Client: How can a binder cover exposed hydrophobic side chains while accommodating the charged residues around them? That is the problem at this site on RelE, a bacterial addiction module toxin, and my binder is a nanobody.

Target sequence: MKYKILFHPQAAREVEKLDNRVKLLVFKQIKKLSLTPGLGHELGNKQGFDLSGYRKIYADKKKLRIIYKFADETIFVQIIAVGKRESMEVYKKAAKRRE

Starting nanobody: EVQLVESGGGVVQPGGSLRLSCAASGFSISLNQLYWYRQAAGIERELIASIDMFGDPDYVDSVKGRFTISRDNSENTMYLQMNSLRAEDTGLYYCAAEIVKGGRETYYWGQGTLVTVSS

A model of the two together, with the target as the first chain:
């Protein structure tokens, strides 16, 4: 079953800023999510931010972290945030975007 | 402002070909799933083809093998190549994009381009 990929507007901007080589690597990982959205590691509380129901996967030799969620009943994956793995900023951004 | 503009419709004989274009403005198509719909007179608008952000297409059975959907992200444009056209392909052809705006999924539609298949 193939899931539709949707982007939070701010996540779309984060991806569009990447150079083309890195962007393609991110697309490769997101394509895996469209086929197997349960691939990523489940998240919970991160630094006081509740990310329950969200997952993460890595791209670009684990330099980037992609935060996403999915639901079987809606058959889509929503990309919530994309950012550097070294930084906790991606988790803060994802938590703010839950609304 | 999000806008989709179809072009390339016209009159063609059965067995002929047409290529439709859908030019997008106000957003980049590169991250969006895109659709072609058609509407014959007196009938509900029907989905005929879609293409995801990775370029993977999907078709309804009635057009499979005859129509080809494609996208050119650098030109911000989607296409529909229609071959082996039949009278029943006559109708208004619309492109559509599903965009998240204000936290909700919203469909944006073009105005439609008319395809008439007649001898």
């Amino acid at each position: 079953m193939k899931y539709k990929i949707l982007f939070h507007p701010q996540a779309a901007r984060e991806v569009e800023k990447l150079d083309n080589r890195v962007k393609l690597l991110v697309f490769k990982q997101i394509k895996k999510l469209s086929l197997t959205p349960g691939l990523g590691h489940e998240l919970g509380n991160k630094q006081g931010f509740d990310l329950s129901g969200y997952r993460k996967i890595y791209a670009d030799k684990k330099k980037l972290r992609i935060i996403y969620k999915f639901a079987d009943e809606t058959i889509f994956v929503q990309i919530i945030a994309v950012g550097k793995r070294e930084s906790m900023e991606v988790y803060k951004k994802a938590a703010k975007r839950r609304e | 402002e999000v806008q989709l503009v179809e072009s390339g419709g016209g009159v063609v004989q059965p067995g002929g070909s047409l290529r439709l274009s859908c030019a997008a403005s106000g957003f980049s198509i590169s991250l969006n799933q895109l659709y072609w719909y058609r509407q014959a007179a007196g009938i509900e608008r029907e989905l005929i083809a879609s293409i995801d952000m990775f370029g993977d297409p999907d078709y309804v059975d009635s057009v499979k093998g005859r129509f080809t959907i494609s996208r050119d992200n650098s030109e911000n444009t989607m296409y529909l190549q229609m071959n082996s056209l039949r009278a029943e392909d006559t109708g208004l052809y619309y492109c559509a994009a599903e965009i998240v705006k204000g936290g909700r999924e919203t469909y944006y539609w073009g105005q439609g381009t008319l395809v008439t298949v007649s001898s």

Consultant: All the structures and binding outcomes here are computed, not measured. Numbering runs sequentially along each chain, without an antibody scheme. At the start, the nanobody's CDR1 and CDR2 loops cover a hydrophobic patch where a target strand meets two helices, while CDR3 lies against that strand.

Client: What does Phe54Asn in CDR2 do?

Consultant: It is predicted to impair binding severely. The binder's Phe54 rests against target Ile5, Phe27, Ile30 and Lys31, whereas the variant has no reliable pose. A small polar amide is probably a poor substitute for a ring on this greasy surface. The starting design remains our baseline, the best so far.

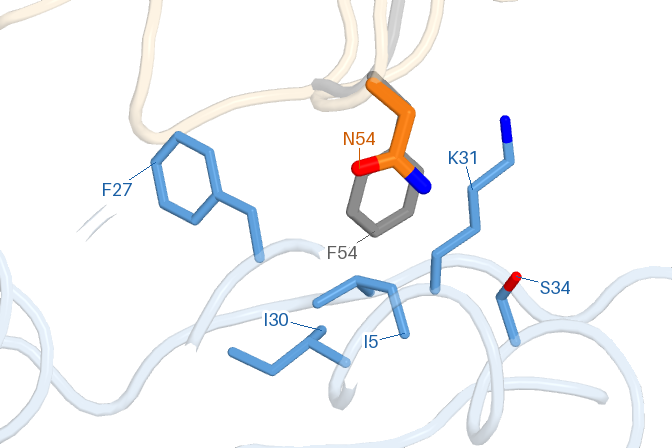
Phe54Asn overlaid on the earlier pose near target Ile5, Phe27, Ile30 and Lys31, with the old side chain gray, the new one orange and target residues blue. Each close-up shows one of several predicted models, with close polar atoms joined by dashes; some don't hold up in repeat predictions, and the text doesn't count them.

Client: And Met53Trp, next door?

Consultant: This mutation is predicted to improve binding. Methionine touches target Ile5, Phe7 and Phe27; tryptophan keeps those and reaches Ile30 and Lys31. The wider coverage seems to outweigh losses nearby: binder Phe54 leaves target Ile30, and binder Asp56 loses its salt bridges to target Lys2 and Lys31. Trp53 enters the baseline.

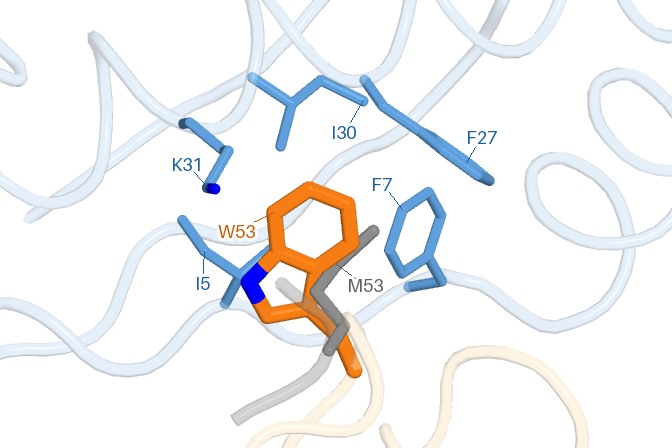
Met53Trp among target Ile5, Phe7, Phe27, Ile30 and Lys31.

Client: How does Glu105Leu in CDR3 fare?

Consultant: It is predicted to impair binding, so Glu105 stays. Both side chains lie against target Leu6 and Phe76. Leucine might seem better suited to those neighbors, and the contacts don't explain the decline.

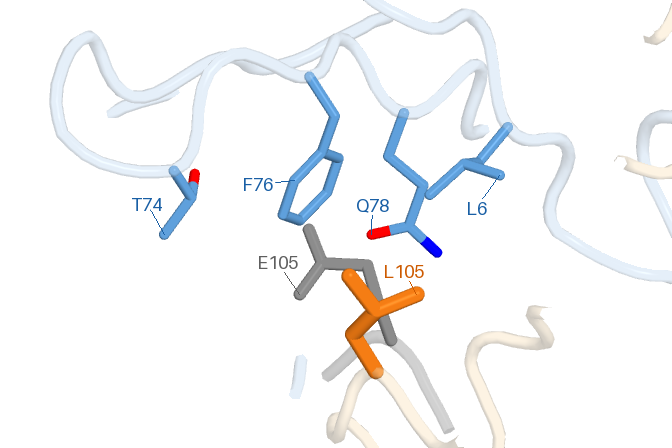
Glu105Leu beside target Leu6, Thr74, Phe76 and Gln78.

Client: What about Trp53Leu with Val100Tyr in CDR3?

Consultant: Together they are predicted to impair binding greatly, and neither is kept. Leucine lacks tryptophan's reach to target Ile30 and Lys31. Valine sits against target Leu6, Phe7 and Gln78, but tyrosine meets His8 and Pro9 instead, perhaps because it is too bulky for valine's place. Binder Leu31 also loses target Val15. Either mutation could be responsible.

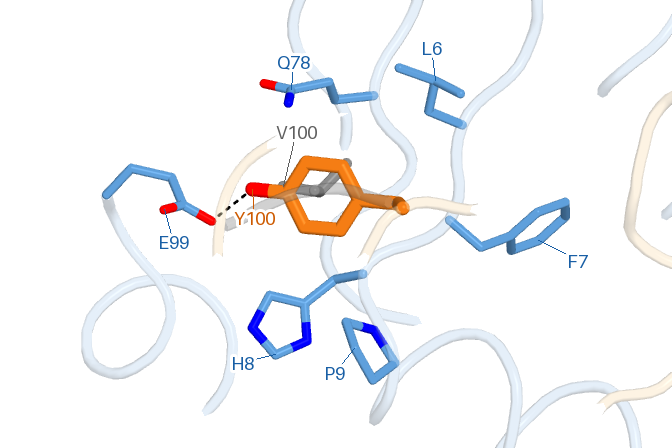
Val100Tyr with target Leu6, Phe7, His8, Pro9 and Gln78.

Client: Suppose Trp53Met comes with Tyr107Glu in CDR3.

Consultant: The prediction is heavily impaired binding, so the baseline stands. The variant cannot be placed with confidence. Returning to methionine presumably gives up tryptophan's extra coverage, while binder Tyr107 only grazes target Lys4 in the baseline. Its share of the damage is unclear.

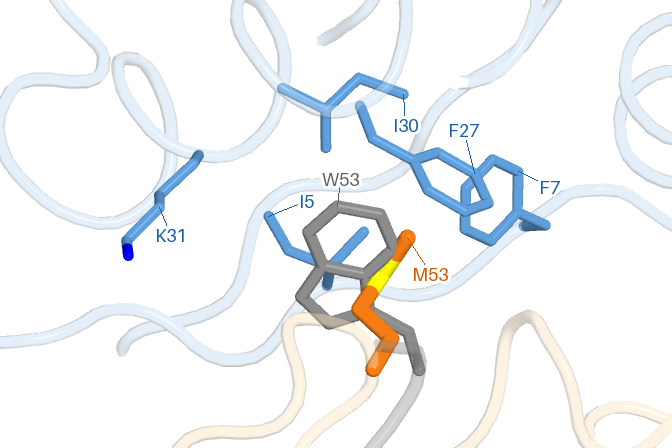
Trp53Met near target Ile5, Phe7, Phe27, Ile30 and Lys31.

Client: What happens with Ser30Gly in CDR1?

Consultant: Predicted binding is essentially unchanged. Serine's hydrogen bond to target Glu16 gives way to a faint contact, and binder Ile99 settles against target Pro9. That bond may be worth little, as often happens where water competes, or the new contact may compensate. Ser30 stays.

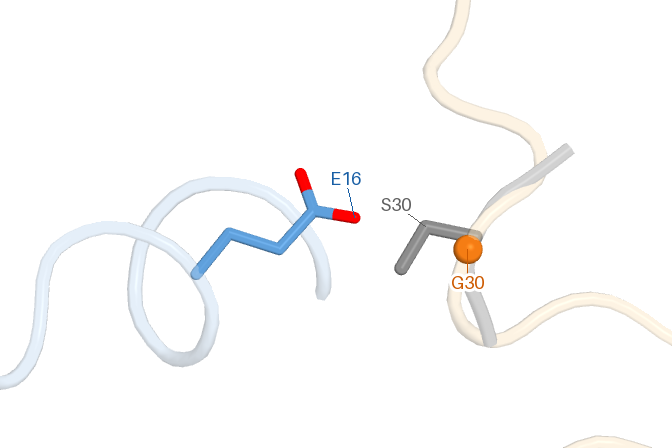
Ser30Gly beside target Glu16.

Client: And Glu98Ala with Val100Met, both in CDR3?

Consultant: The pair leaves predicted binding about level and is not adopted. Alanine loses Glu98's salt bridge to target Lys4, but binder Glu105 takes up that lysine. Methionine retains valine's contacts with target Leu6, Phe7 and Gln78 and adds His8. These gains may mask a cost of losing Glu98.

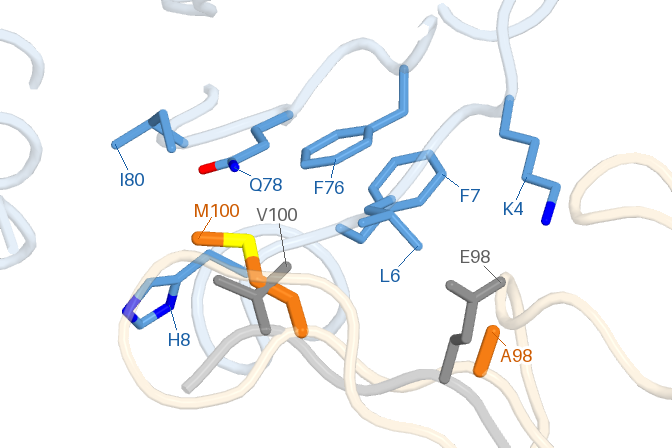
Val100Met and Glu98Ala with target Lys4, Leu6, Phe7, His8 and Gln78.

Client: How about Trp53Met with Val100Asn?

Consultant: This variant is predicted to impair binding sharply, and it is set aside. No dependable pose emerges. Besides removing the large ring, it puts a polar amide where valine meets target Leu6 and Phe7. Both changes plausibly weaken hydrophobic packing, but their effects can't be separated.

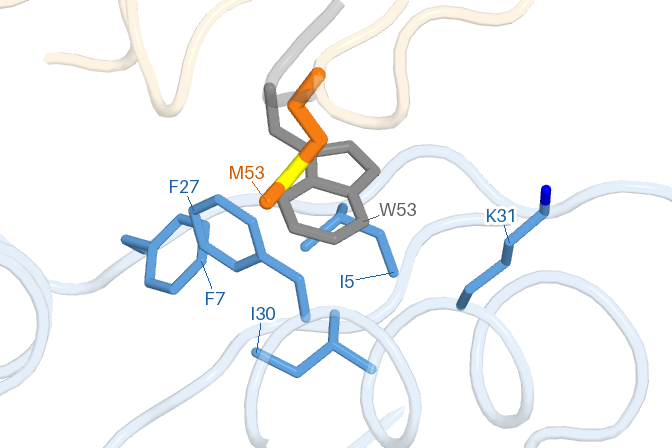
Trp53Met with target Ile5, Phe7, Phe27, Ile30 and Lys31.

Client: What of Trp53Ile with Val100Ser?

Consultant: These too are predicted to impair binding greatly, leaving the baseline as it is. The pose is too uncertain for new contacts to be read. Isoleucine is smaller than tryptophan, and serine offers target Leu6 and Phe7 little nonpolar surface, though neither mutation can be blamed alone.

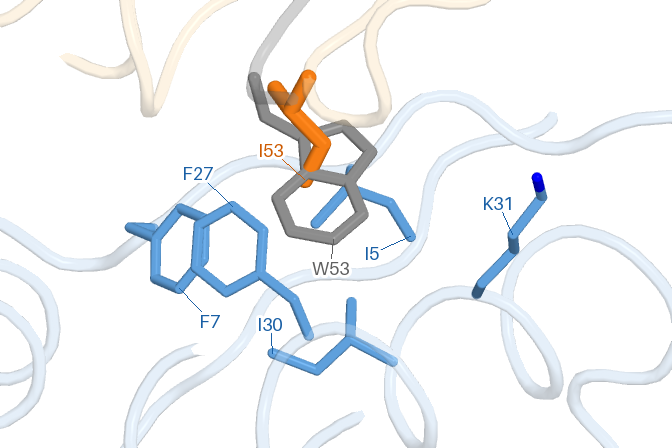
Trp53Ile near target Ile5, Phe7, Phe27, Ile30 and Lys31.

Client: And Trp53Ile with Tyr107Thr?

Consultant: Binding is predicted to be much impaired, so both are dropped. The nanobody shifts, with Ile53 touching only target Ile5 and Phe7, and Thr107 making no lasting contact. Binder Leu31 loses target Val15, binder Val100 loses target Gln78, and binder Tyr35 loses its hydrogen bond to target Lys4, despite gains by binder Phe54 and Asp56. Tyr107 might support the loop's shape, but no variant isolates it.

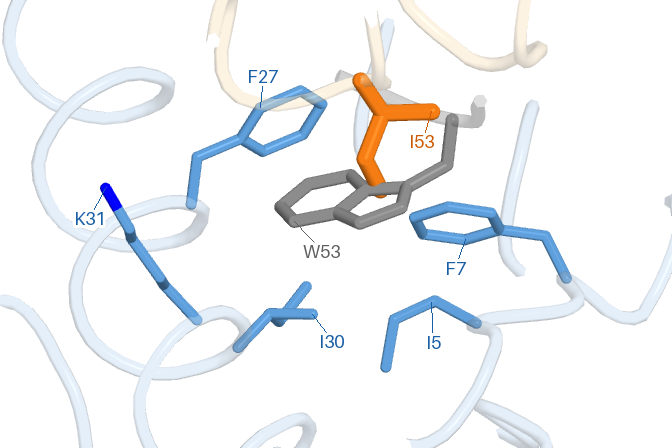
Trp53Ile alongside target Ile5, Phe7, Phe27, Ile30 and Lys31.

Client: What do Ser28Asn in CDR1 and Arg104Leu in CDR3 do?

Consultant: They make no appreciable difference to predicted binding and are not carried forward. Serine's hydrogen bond to target Glu16 becomes a glancing contact, while binder Ile99 gains target Pro9. Arginine and leucine alike only brush target Gln78, suggesting that this position is peripheral.

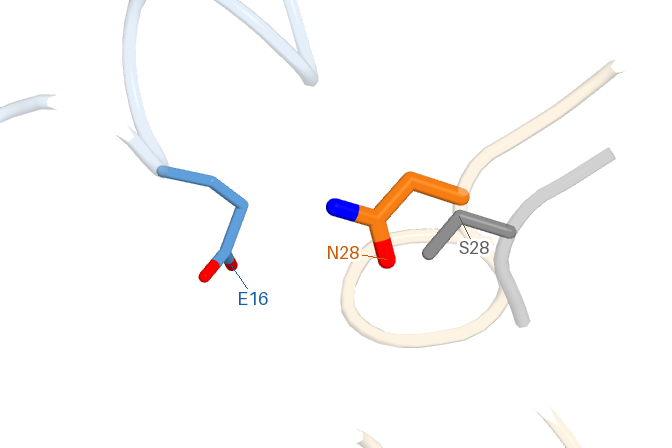
Ser28Asn beside target Glu16.

Client: What about Leu31Phe in CDR1 with Val100Lys?

Consultant: That combination is predicted to impair binding severely. Binder Leu31 nestles among target Phe7, Ala12, Val15 and Phe27, where a rigid ring may not fit, and lysine brings a charge to valine's largely nonpolar surroundings. Without a credible pose for the variant, both explanations are conjecture. Leu31 and Val100 remain.

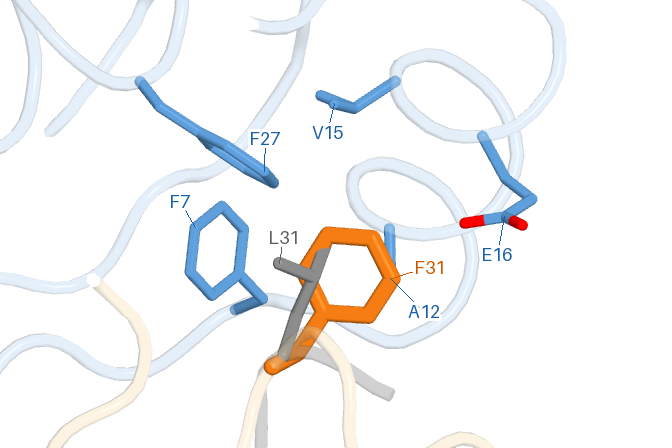
Leu31Phe among target Phe7, Ala12, Val15, Glu16 and Phe27.

Client: How does Trp53Tyr with Glu105Leu come out?

Consultant: The pair is predicted to impair binding by a wide margin and is discarded. It yields no trustworthy placement. Glu105Leu is already unfavorable alone, and tyrosine may add to that by bringing a hydroxyl to the patch around target Ile5, Phe7 and Phe27.

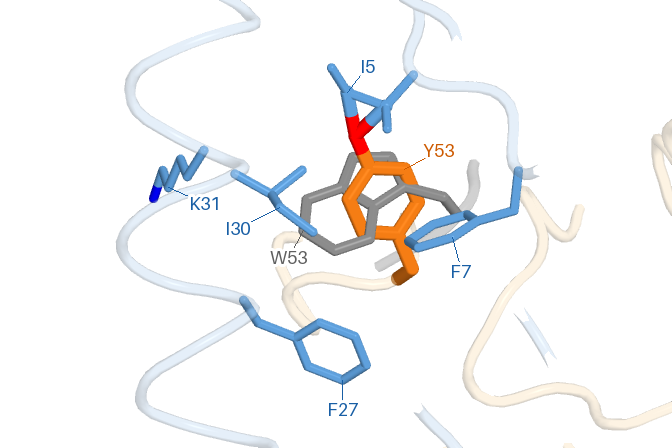
Trp53Tyr with target Ile5, Phe7, Phe27, Ile30 and Lys31.

Client: And Ser28Asp with Asn32Leu, both in CDR1?

Consultant: They are predicted to improve binding, and both join the baseline. Asn32 has no stable target contact, whereas leucine lightly touches target Phe7 and Ala12. Binder Ile99 also gains target Pro9. Asp28 has no steady partner, and the hydrogen bonds from binder positions 28 and 30 to target Glu16 disappear. Extra nonpolar contact may help, but these small changes don't single out either mutation.

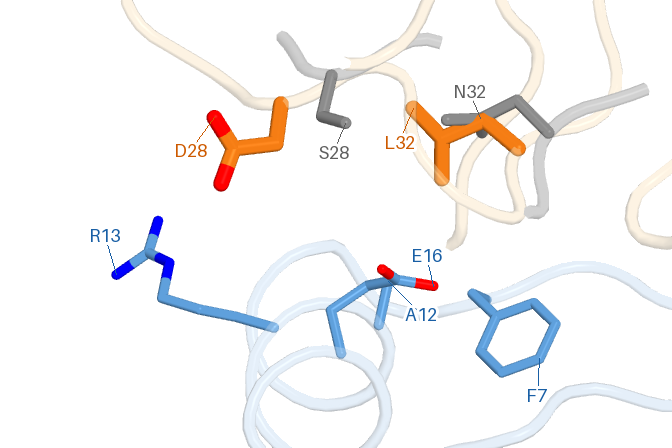
Asn32Leu and Ser28Asp with target Phe7, Ala12, Arg13 and Glu16.

Client: What does Leu32Arg do from there?

Consultant: It is predicted to impair binding, so Leu32 is retained. Arginine skims target His8 and Pro9 as well as Phe7 and Ala12, and binder Ser30 regains its hydrogen bond to target Glu16. Touching more residues apparently does not make up for placing a charge by a mostly nonpolar surface.

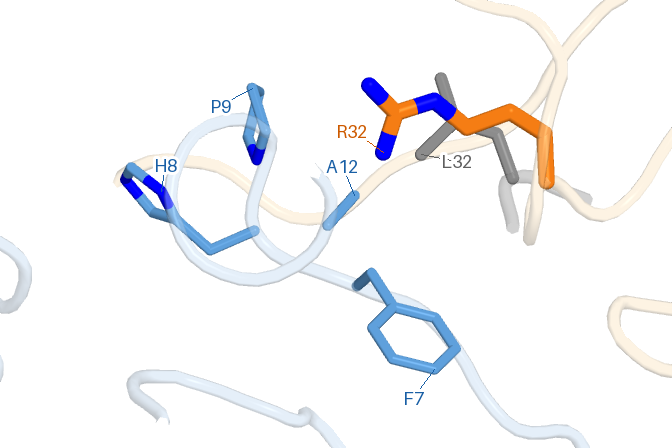
Leu32Arg near target Phe7, His8, Pro9 and Ala12.

Client: How about Trp53Ile with Glu105Pro?

Consultant: This variant is predicted to improve binding and becomes the baseline. Isoleucine holds target Ile5, Phe7 and Phe27 but gives up Ile30 and Lys31. Proline keeps glutamate's contacts with target Leu6 and Phe76. The binder's own Phe27 now meets target Pro9 and Ala12, although binder Asp28 comes near the like charge of target Glu16.

Proline may stiffen CDR3, but neither mutation is isolated. The earlier Ile53 variants have different partner mutations and a different CDR1, so context seems to matter.

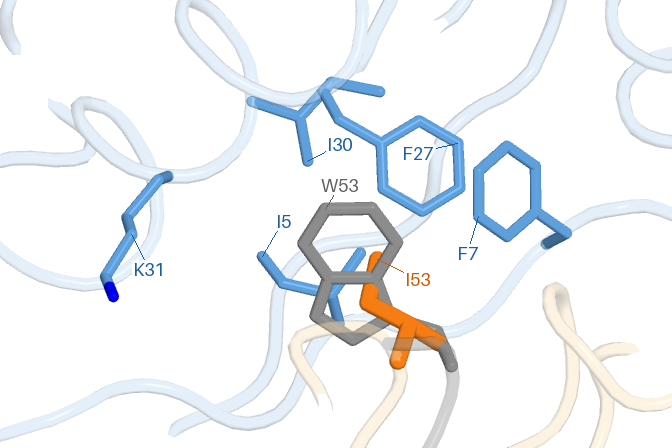
Trp53Ile among target Ile5, Phe7, Phe27, Ile30 and Lys31.

Client: And Ser30Met with Pro105Leu?

Consultant: Predicted binding stays about the same, and the baseline holds. Methionine rests on target Phe27, which serine scarcely reaches. Leucine keeps target Phe76 but loses Leu6, as does binder Gln33, and binder Val100 loses its packing and backbone hydrogen bond with target Phe7. Gains and losses may cancel.

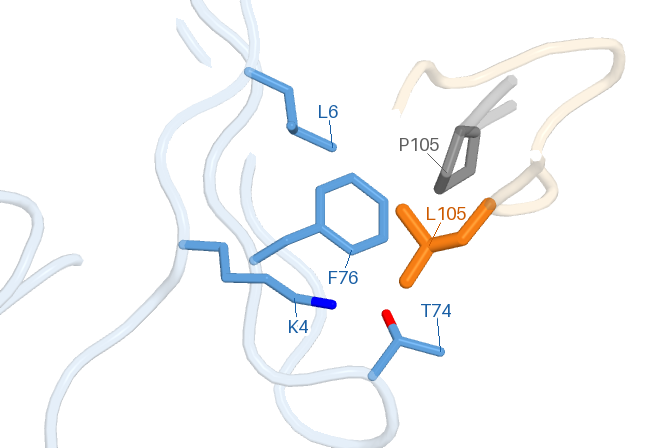
Pro105Leu beside target Lys4, Leu6, Thr74 and Phe76.

Client: Which design is best overall?

Consultant: The one carrying Ser28Asp, Asn32Leu, Met53Ile and Glu105Pro. Together these are predicted to improve binding greatly over the start, with a confidently modelled interface.

Its sequence is: EVQLVESGGGVVQPGGSLRLSCAASGFDISLLQLYWYRQAAGIERELIASIDIFGDPDYVDSVKGRFTISRDNSENTMYLQMNSLRAEDTGLYYCAAEIVKGGRPTYYWGQGTLVTVSS

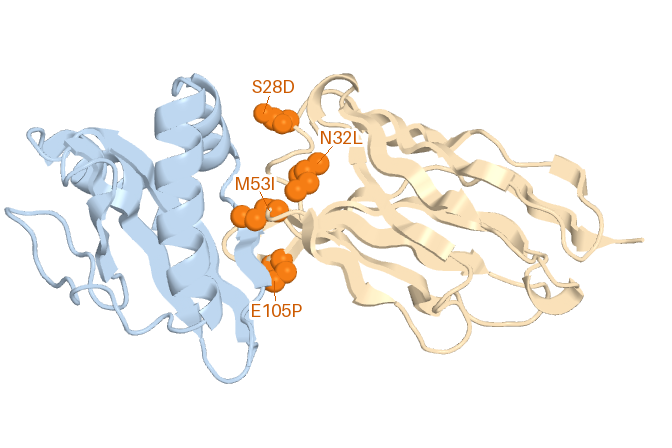
The whole complex, with the target pale blue, the binder pale orange and the side chains that differ from the start as orange spheres.

Client: So what does this target want from a binder?

Consultant: The predictions favor a hydrophobic core made of binder positions 31, 53 and 54, covering target Ile5, Phe7, Val15, Phe27 and Ile30. They support leucine at 31 and phenylalanine at 54. At 53, tryptophan beats methionine directly, and isoleucine serves in the best combination. At the core's edge, position 32 prefers leucine to arginine.

Along the target strand, they favor a nonpolar residue at binder position 100, valine or possibly methionine, with valine also making a backbone hydrogen bond to target Phe7. Proline at 105, paired with Ile53, suits target Leu6 and Phe76. Around the rim, the best design sets binder Asp52, Asp56 and Glu98 against target Lys2, Lys31 and Lys4, while binder positions 28, 30 and 104 appear tolerant.

The predictions argue against asparagine at 54, arginine at 32 and Glu105Leu on its own. Polar, charged or aromatic residues at 100, phenylalanine at 31 and replacements for Tyr107 also look best avoided, though that evidence comes only from paired mutations.